# Reading the interface of a minibinder and a NIPSNAP protein

The target, a bacterial NIPSNAP domain-containing protein: MGDLVLMSMYESFSKGATAFQSFSGDPEMAALMDERSASPAGEFRGPNLFRMAYGAPTSPPRPILVQRMYHMPRKNLAQALELAPELDKLTKNLDVSIGVGLPMLATDHEMMGVVYRFNSLDHWGTAVDSMSQDPEFAALVEKANNLGAIKSSRMLMHI

The starting minibinder, 64 residues long: RLPLEINKESLSAEQIAEINATVGGPVKATPKEDPSGPVVELELDDDITLEQLKRIQEIAKQEN

Modelled complex:
């Protein structure tokens, strides 16, 4: 599937403007990314460039990331982004860092990525247990599902 | 299925064998390139446990 490129591009955007400048200054770069994708394995229609619309990366970088990708209609984008501060409040109580990414150059501009950043696998397990029992978190997920649709979830492990 | 990406170019045959033993079966490990650097993708069952993930993390940290 093409989701691996999206997760990698999130990390690139979260590391600042370097990856952003590599792509944003050259319209042909988007077409080149489609043809010479760094990870052309499997089915791949081209790399996607995302920017962080909410949340800065942590310093130091955290080793466990969970990415959830949504289809998010453009008409709902502003309303969906307003959920980010609410999610941030709930996750900060668990020492979880979040980020929200929006497409800049992508095959589908109605995508929204939410990344959750954890200090360890034990932290991830504890946080997931807490969030799964939290009715405020469930309400936020329900709001997000009324605005868009979850498409994929994956974990990134930095060694 | 749970896609897990690890920021390494590859895993050794010994590492793959230890991961297979940890999860009780062969795991597809696919090297991939992305803008942030090389990764290896593991396709894991969605019933994988926290302890199995921790074992995979320790195996992946081993030097080749």
């Amino acid at each position: 599937m093409g989701d691996l490129v999206l997760m990698s591009m999130y990390e690139s955007f979260s590391k600042g403007a370097t990856a952003f400048q590599s792509f944003s200054g050259d319209p042909e770069m988007a077409a080149l990314m489609d043809e010479r994708s760094a990870s052309p394995a499997g089915e791949f229609r081209g790399p996607n460039l995302f920017r962080m619309a909410y949340g800065a990366p942590t310093s130091p970088p955290r080793p466990i990331l969970v990415q959830r990708m949504y289809h998010m209609p453009r008409k709902n984008l502003a309303q969906a982004l307003e959920l980010a501060p609410e999610l941030d409040k709930l996750t900060k109580n668990l020492d979880v860092s979040i980020g929200v990414g929006l497409p800049m150059l992508a095959t589908d501009h109605e995508m929204m990525g939410v990344v959750y950043r954890f200090n360890s696998l034990d932290h991830w397990g504890t946080a997931v247990d807490s969030m799964s029992q939290d009715p405020e978190f469930a309400a936020l997920v329900e709001k997000a599902n009324n605005l868009g649709a979850i498409k994929s979830s994956r974990m990134l492990m930095h060694i | 299925r749970l896609p897990l990406e690890i920021n390494k170019e590859s895993l050794s045959a010994e590492q793959i064998a230890e991961i297979n033993a940890t999860v009780g079966g062969p795991v597809k490990a696919t090297p991939k390139e992305d803008p942030s650097g090389p990764v290896v993708e593991l396709e894991l069952d969605d019933d994988i446990t926290l302890e199995q993930l921790k074992r995979i993390q320790e195996i992946a940290k081993q030097e080749n």

The site centers on a target strand and the tail that follows it, R154 to I159. The binder's first strand pairs with it through backbone hydrogen bonds to the target's M155 and M157, while binder E5 forms a salt bridge with target R154. The binder's second helix covers a hydrophobic patch made by the target's L121 and W124, beside the acidic D122.

All structures and binding effects described here come from computational prediction, not from laboratory experiments.

## Design 1: L4Y/E5S/L53T/K54T

Q: Is the L4Y/E5S/L53T/K54T variant predicted to bind more tightly or more loosely than the starting binder?

A: Far more loosely, so the start remains our working design. Originally, binder L4 rests on the target's M155 and M157, binder L53 covers the hydrophobic patch, and binder E5 and K54 form salt bridges. The variant cannot be placed reliably. Disturbing packing and charge pairing together may be too much, but no single mutation can be blamed.

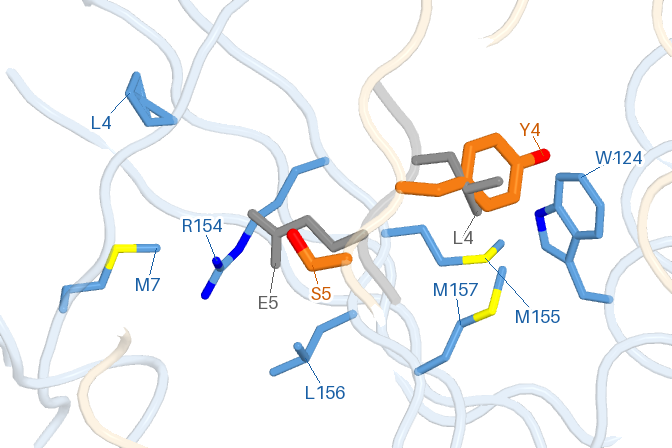
E5S and L4Y near target R154, M155 and M157, with old side chains gray, new ones orange and target residues blue. Each close-up shows one of several predicted models, with close polar atoms joined by dashes; a bond that most other predictions lack is treated as absent in the text.

## Design 2: L2I

Q: In your opinion, does L2I push the predicted affinity up or down?

A: Neither, it seems, and we keep L2. This first-strand leucine only grazes target M155. With isoleucine, that touch fades, the binder shifts, and its P35 meets target L6. There is probably little to lose by exchanging such similar side chains here.

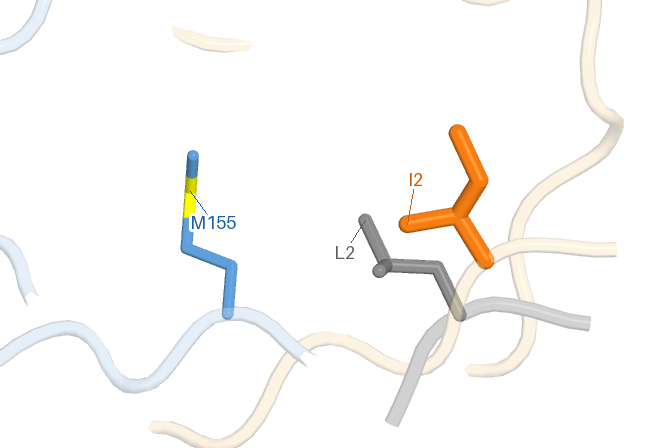
L2I beside target M155.

## Design 3: K54R

Q: Does K54R weaken or strengthen the modelled association?

A: It does neither, so K54 stays. From the second helix, the lysine leans on target L121 and D122 and pairs with the latter's charge. Arginine gives up the packing in a shifted pose but keeps the salt bridge, which may be why it serves about equally well.

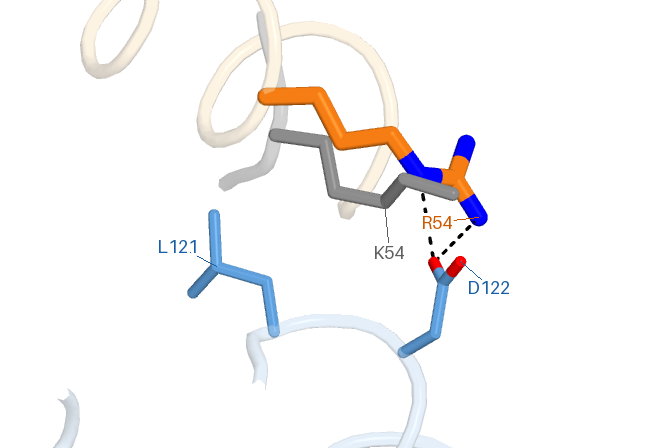
K54R with target L121 and D122.

## Design 4: L4V/D34N/L50Y/A60E

Q: Is L4V/D34N/L50Y/A60E expected to make the binder less effective?

A: Yes, far less, and it is set aside. Beforehand, the binder's L4, L50 and A60 all lie on hydrophobic target side chains, and its loop residue D34 touches target S8. Afterward, no dependable arrangement emerges. Altering size or charge at those hydrophobic contacts plausibly spoils the fit, though the effects cannot be separated.

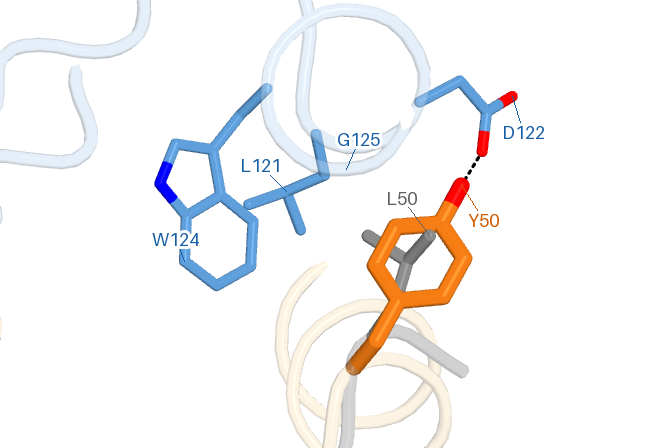
L50Y among target L121, D122, W124 and G125.

## Design 5: L50D

Q: Is L50D tolerated without loss of predicted affinity?

A: No, the computed affinity falls, and we keep L50. This helix leucine covers target L121 and W124, whereas aspartate merely brushes target W124 and G125. The binder moves, and its L53 loses target L121. A short, charged side chain appears ill suited to this oily patch.

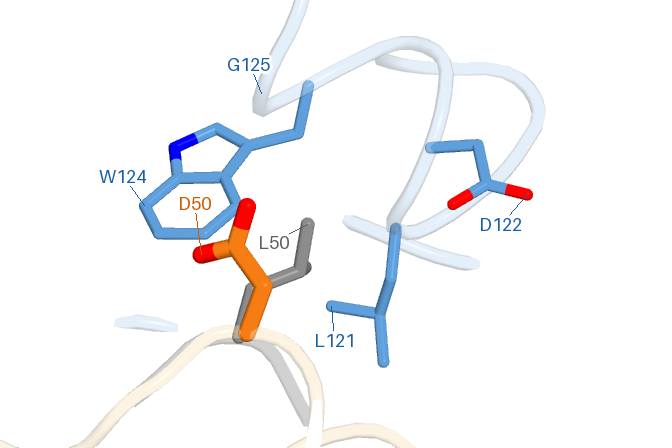
L50D facing target L121, W124 and G125.

## Design 6: S10P

Q: Would you rate S10P as positive, negative or null for predicted affinity?

A: Strongly negative, most likely, so S10 stays. This loop serine has no lasting contact with the target, yet with proline the binder finds no convincing placement. The contacts do not explain this. Proline restricts the backbone and might distort the loop that follows the pairing strand.

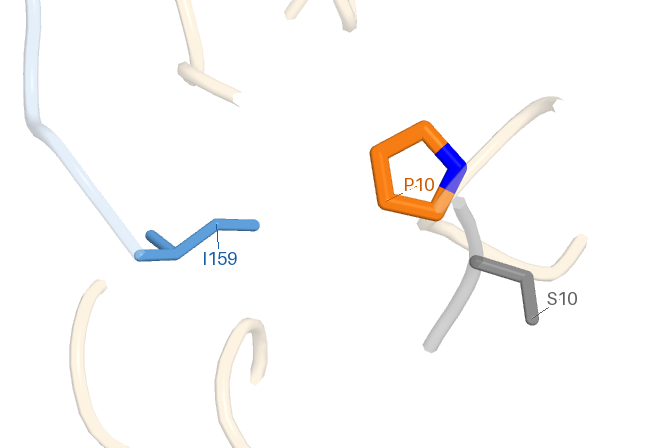
S10P shown with target I159.

## Design 7: L4N/E33R/Q57V/A60L

Q: Should we expect L4N/E33R/Q57V/A60L to bind more tightly or more loosely than the working design?

A: Much more loosely, by prediction, and nothing is kept. The binder's L4 and Q57 both ordinarily meet target M157, its A60 meets target I159, and its E33 has no regular partner. The variant's position is too uncertain to read contacts from. Placing polar asparagine against the target's methionines is one possible cause among several.

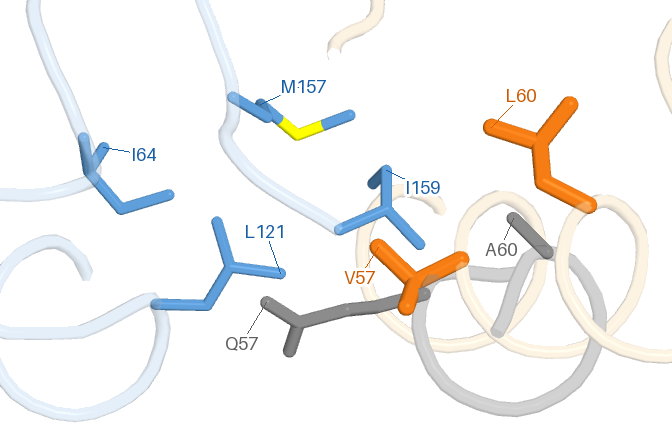
Q57V and A60L near target I64, L121, M157 and I159.

## Design 8: D34Y

Q: Which way do you think D34Y moves the computed affinity, up or down?

A: Up, and this becomes the working design. The loop aspartate lies against target S8, while the tyrosine, in a shifted pose, has no consistent partner. Direct contacts therefore leave the gain unexplained.

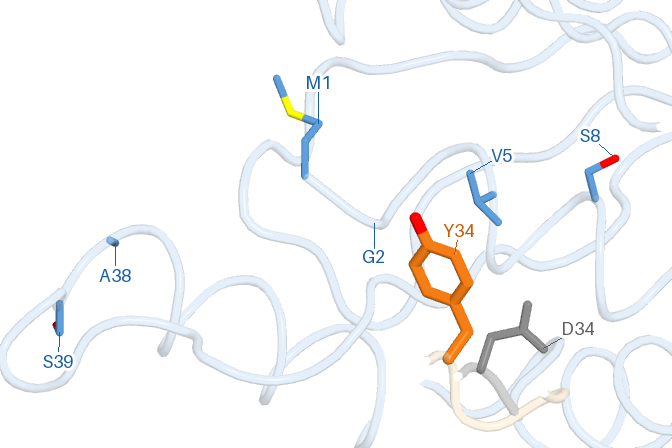
D34Y with target V5, S8, A38 and S39.

## Design 9: L2P

Q: Does L2P weaken or strengthen the predicted association?

A: It weakens it, so L2 remains. The light touch on target M155 disappears, and as the pose changes, binder P3 loses its packing against target R154, and binder E5 against target L156. Proline fits poorly in most strands, and a second one beside binder P3 may pull its neighbors out of line.

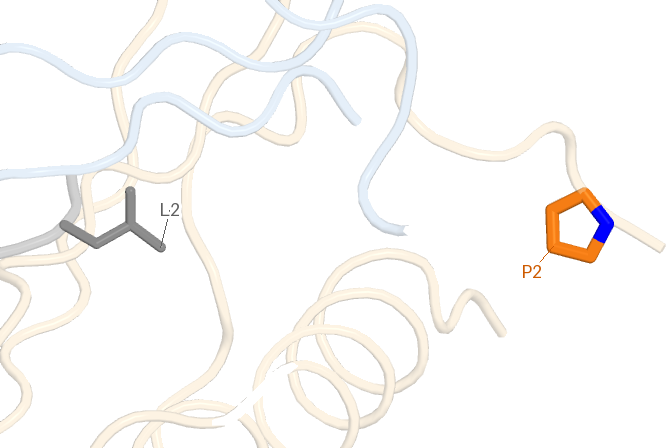
L2P, with the old binder superimposed on the new pose and no target residue near enough to draw.

## Design 10: S36G

Q: Does S36G make the binder less effective in the prediction?

A: No, it is about equally effective, and the working design is unchanged. Neither serine nor glycine holds onto the target from this loop position, which fits the result. The binder shifts and its E5 slips off target L156, at no evident cost.

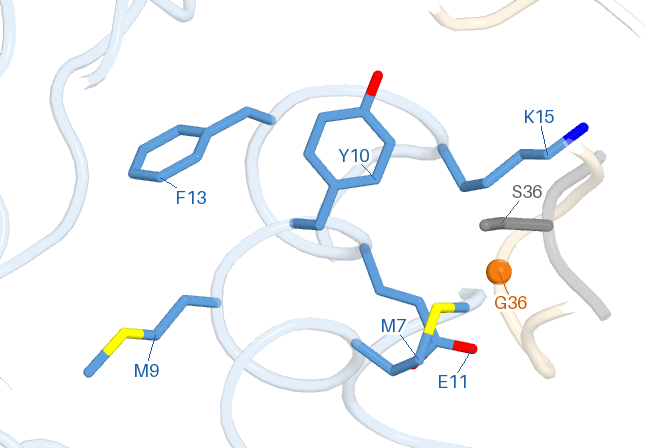
S36G near target M9, Y10, E11 and F13.

## Design 11: N7V/P35D/L50S/K54Y

Q: Can the binder take N7V/P35D/L50S/K54Y without losing modelled affinity?

A: No, the predicted loss is large, and we discard the set. Binder V7 keeps the backbone bond to target M157 but lacks asparagine's hydrogen bonds to target H158 and I159. Binder S50 scarcely reaches the patch that leucine covers, and binder Y54 retains target L121 without the salt bridge to D122. Position 35 has no stable contact either way. The change at 50 echoes L50D, though the damage may well be shared.

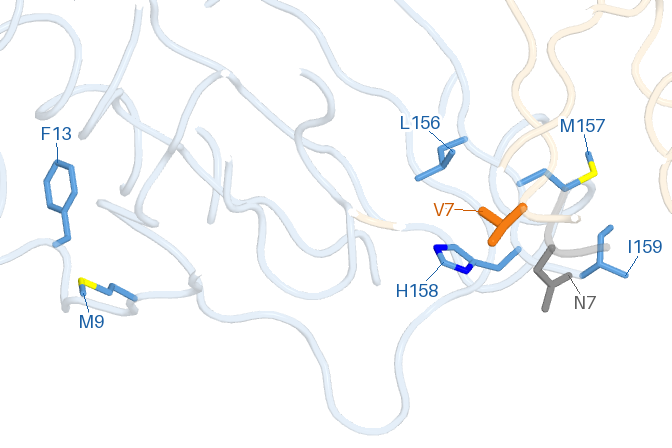
N7V alongside target L156, M157, H158 and I159.

## Design 12: L2F/N7T/S36G/E41R

Q: Is L2F/N7T/S36G/E41R positive, negative or null for computed affinity?

A: Positive, most likely, and all four mutations enter the working design. In the shifted pose, binder F2 lies against target W124 and M155, where leucine only skims the methionine. Binder T7 loses asparagine's hydrogen bond to target H158, keeps those to M157 and I159, and packs against target L156 as binder E5 leaves it.

Binder G36 has no firm contact, and R41, replacing an unengaged third-strand glutamate, brings a like charge near target R154. The aromatic packing is an attractive explanation, but F2 is never tested alone.

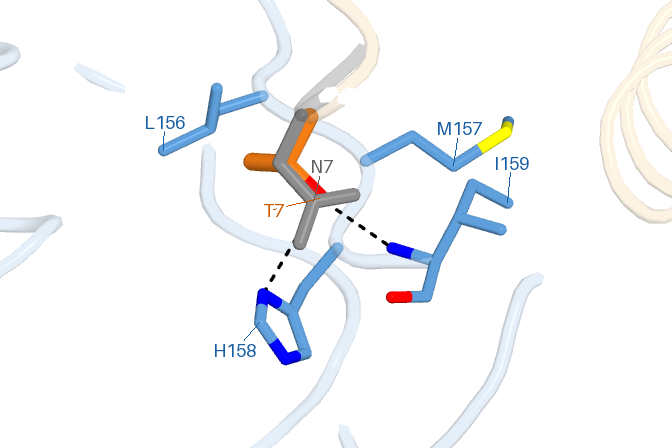
N7T by target L156 through I159, with the old binder overlaid on the new pose.

## Design 13: T7D

Q: Would you expect T7D to bind more tightly or more loosely than the working design?

A: More tightly, says the prediction, and D7 is carried forward. Like threonine, aspartate hydrogen-bonds to the backbone of target M157 and I159. It gives up packing on target L156 but restores the hydrogen bond to H158 and adds a salt bridge to target R45.

As the binder resettles, its Y34 trades a hydrogen bond to target R154 for packing on target G46 and P47, and its P35 reaches target L49. The negative charge seems to link the binder to both the target's tail and its R45 loop.

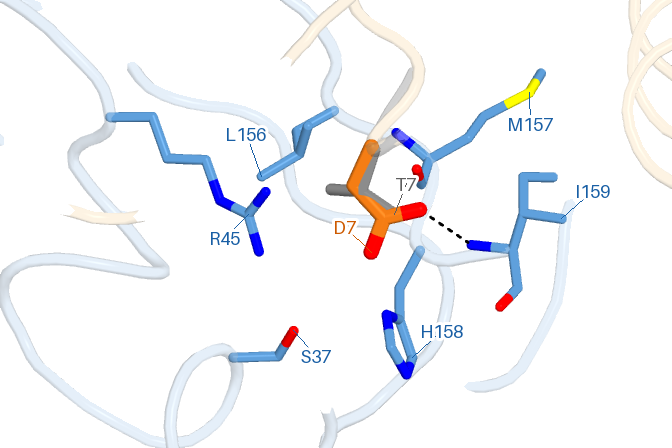
T7D with target R45, M157, H158 and I159, the old binder superimposed on the new pose.

## Design 14: I6V/E33T/R41Y/A60W

Q: What is your view: does I6V/E33T/R41Y/A60W send predicted affinity up or down?

A: Sharply down, so the working design stands. The binder's I6 and A60 both rest on target I159. Their replacements move to target M157, with the tryptophan also meeting H158, and binder D7 loses its salt bridge and its hydrogen bonds to target H158 and I159.

New contacts from binder Y34 and L53 do not compensate, nor does removing the like charge at 41, and position 33 stays unengaged. Bulky tryptophan may disturb the fit around the target's tail, but it is not tested separately.

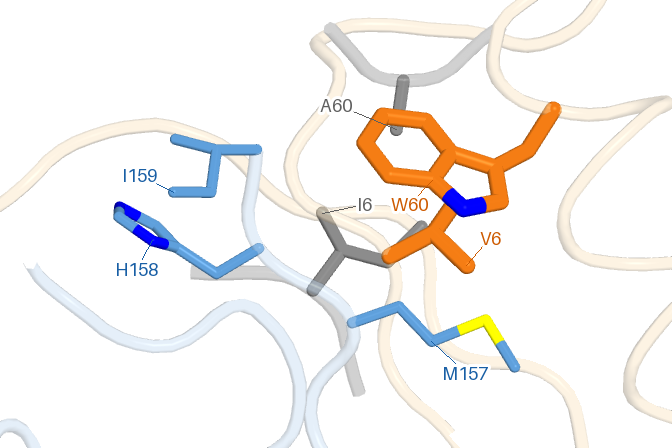
I6V and A60W around target M157, H158 and I159.

## Design 15: E33D/P35Q/G36A/A60D

Q: Is the computed association weakened or strengthened by E33D/P35Q/G36A/A60D?

A: It is greatly weakened, and none of these is kept. Binder position 35 leaves target L49 for S37, position 36 still only brushes the target, and 33 remains uninvolved. Unlike alanine, binder D60 hardly meets target I159, and the binder's I6 and D7 lose that residue too. Binder P38 also loses its hydrogen bond to target R45. A charge beside the target's hydrophobic I159 and a reshaped binder loop could both contribute.

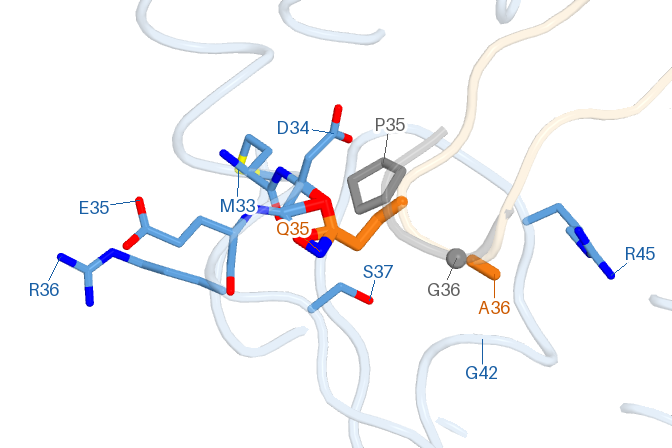
P35Q and G36A near target R36, S37, G42 and R45, with the old binder overlaid on the new pose.

## Design 16: V39A

Q: Is V39A predicted to leave the binder less effective?

A: Yes, and V39 stays. This third-strand valine lies against target R45, a contact alanine does not maintain. Binder D7 also loses its salt bridge to that arginine, and binder Y34 leaves target P47. Valine's bulk may hold the arginine where the aspartate can reach it.

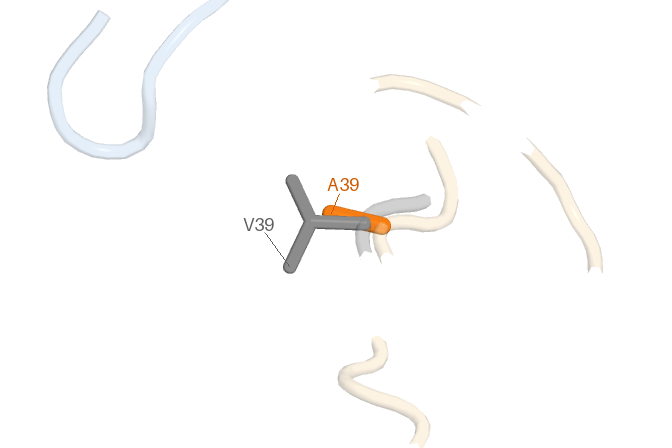
V39A, with the old binder placed on the new pose and no target residue close enough to show.

## What this target asks of a binder

The best binder is design 13, predicted to bind far better than the start. It carries L2F/N7D/D34Y/S36G/E41R.

Its sequence: RFPLEIDKESLSAEQIAEINATVGGPVKATPKEYPGGPVVRLELDDDITLEQLKRIQEIAKQEN

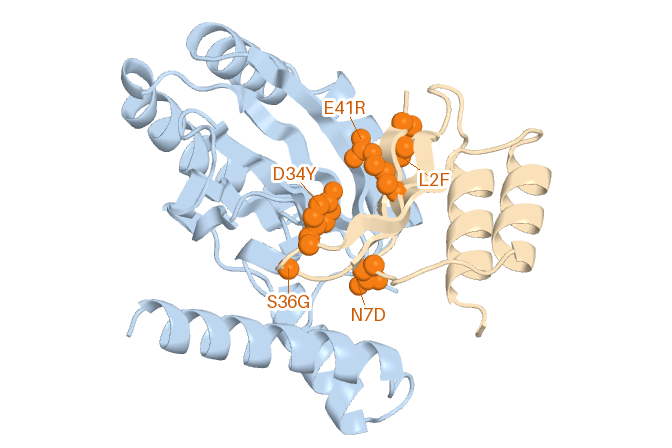
The whole final complex, with the target pale blue, the binder pale orange and side chains that differ from the start as orange spheres.

The predictions favor a binder strand paired with target M155 and M157, with hydrophobic L4 over those methionines and E5 opposite target R154. An aromatic residue at binder position 2 can reach target W124, although its benefit is seen only in combination. At binder position 7, aspartate is preferred, engaging the target's tail and R45, apparently supported by binder V39. Tyrosine is favored over aspartate at binder position 34.

On the binder's helix, the favored arrangement has leucines at 50 and 53 over target L121 and W124, lysine or arginine at 54 for target D122, and a small alanine at 60 that joins binder I6 against target I159.

The predictions argue against proline at binder positions 2 and 10, aspartate at 50, and trimming 39 to alanine. Every design that replaces the binder's L4 or A60 also fares far worse, though always with other mutations present, so that warning is less certain.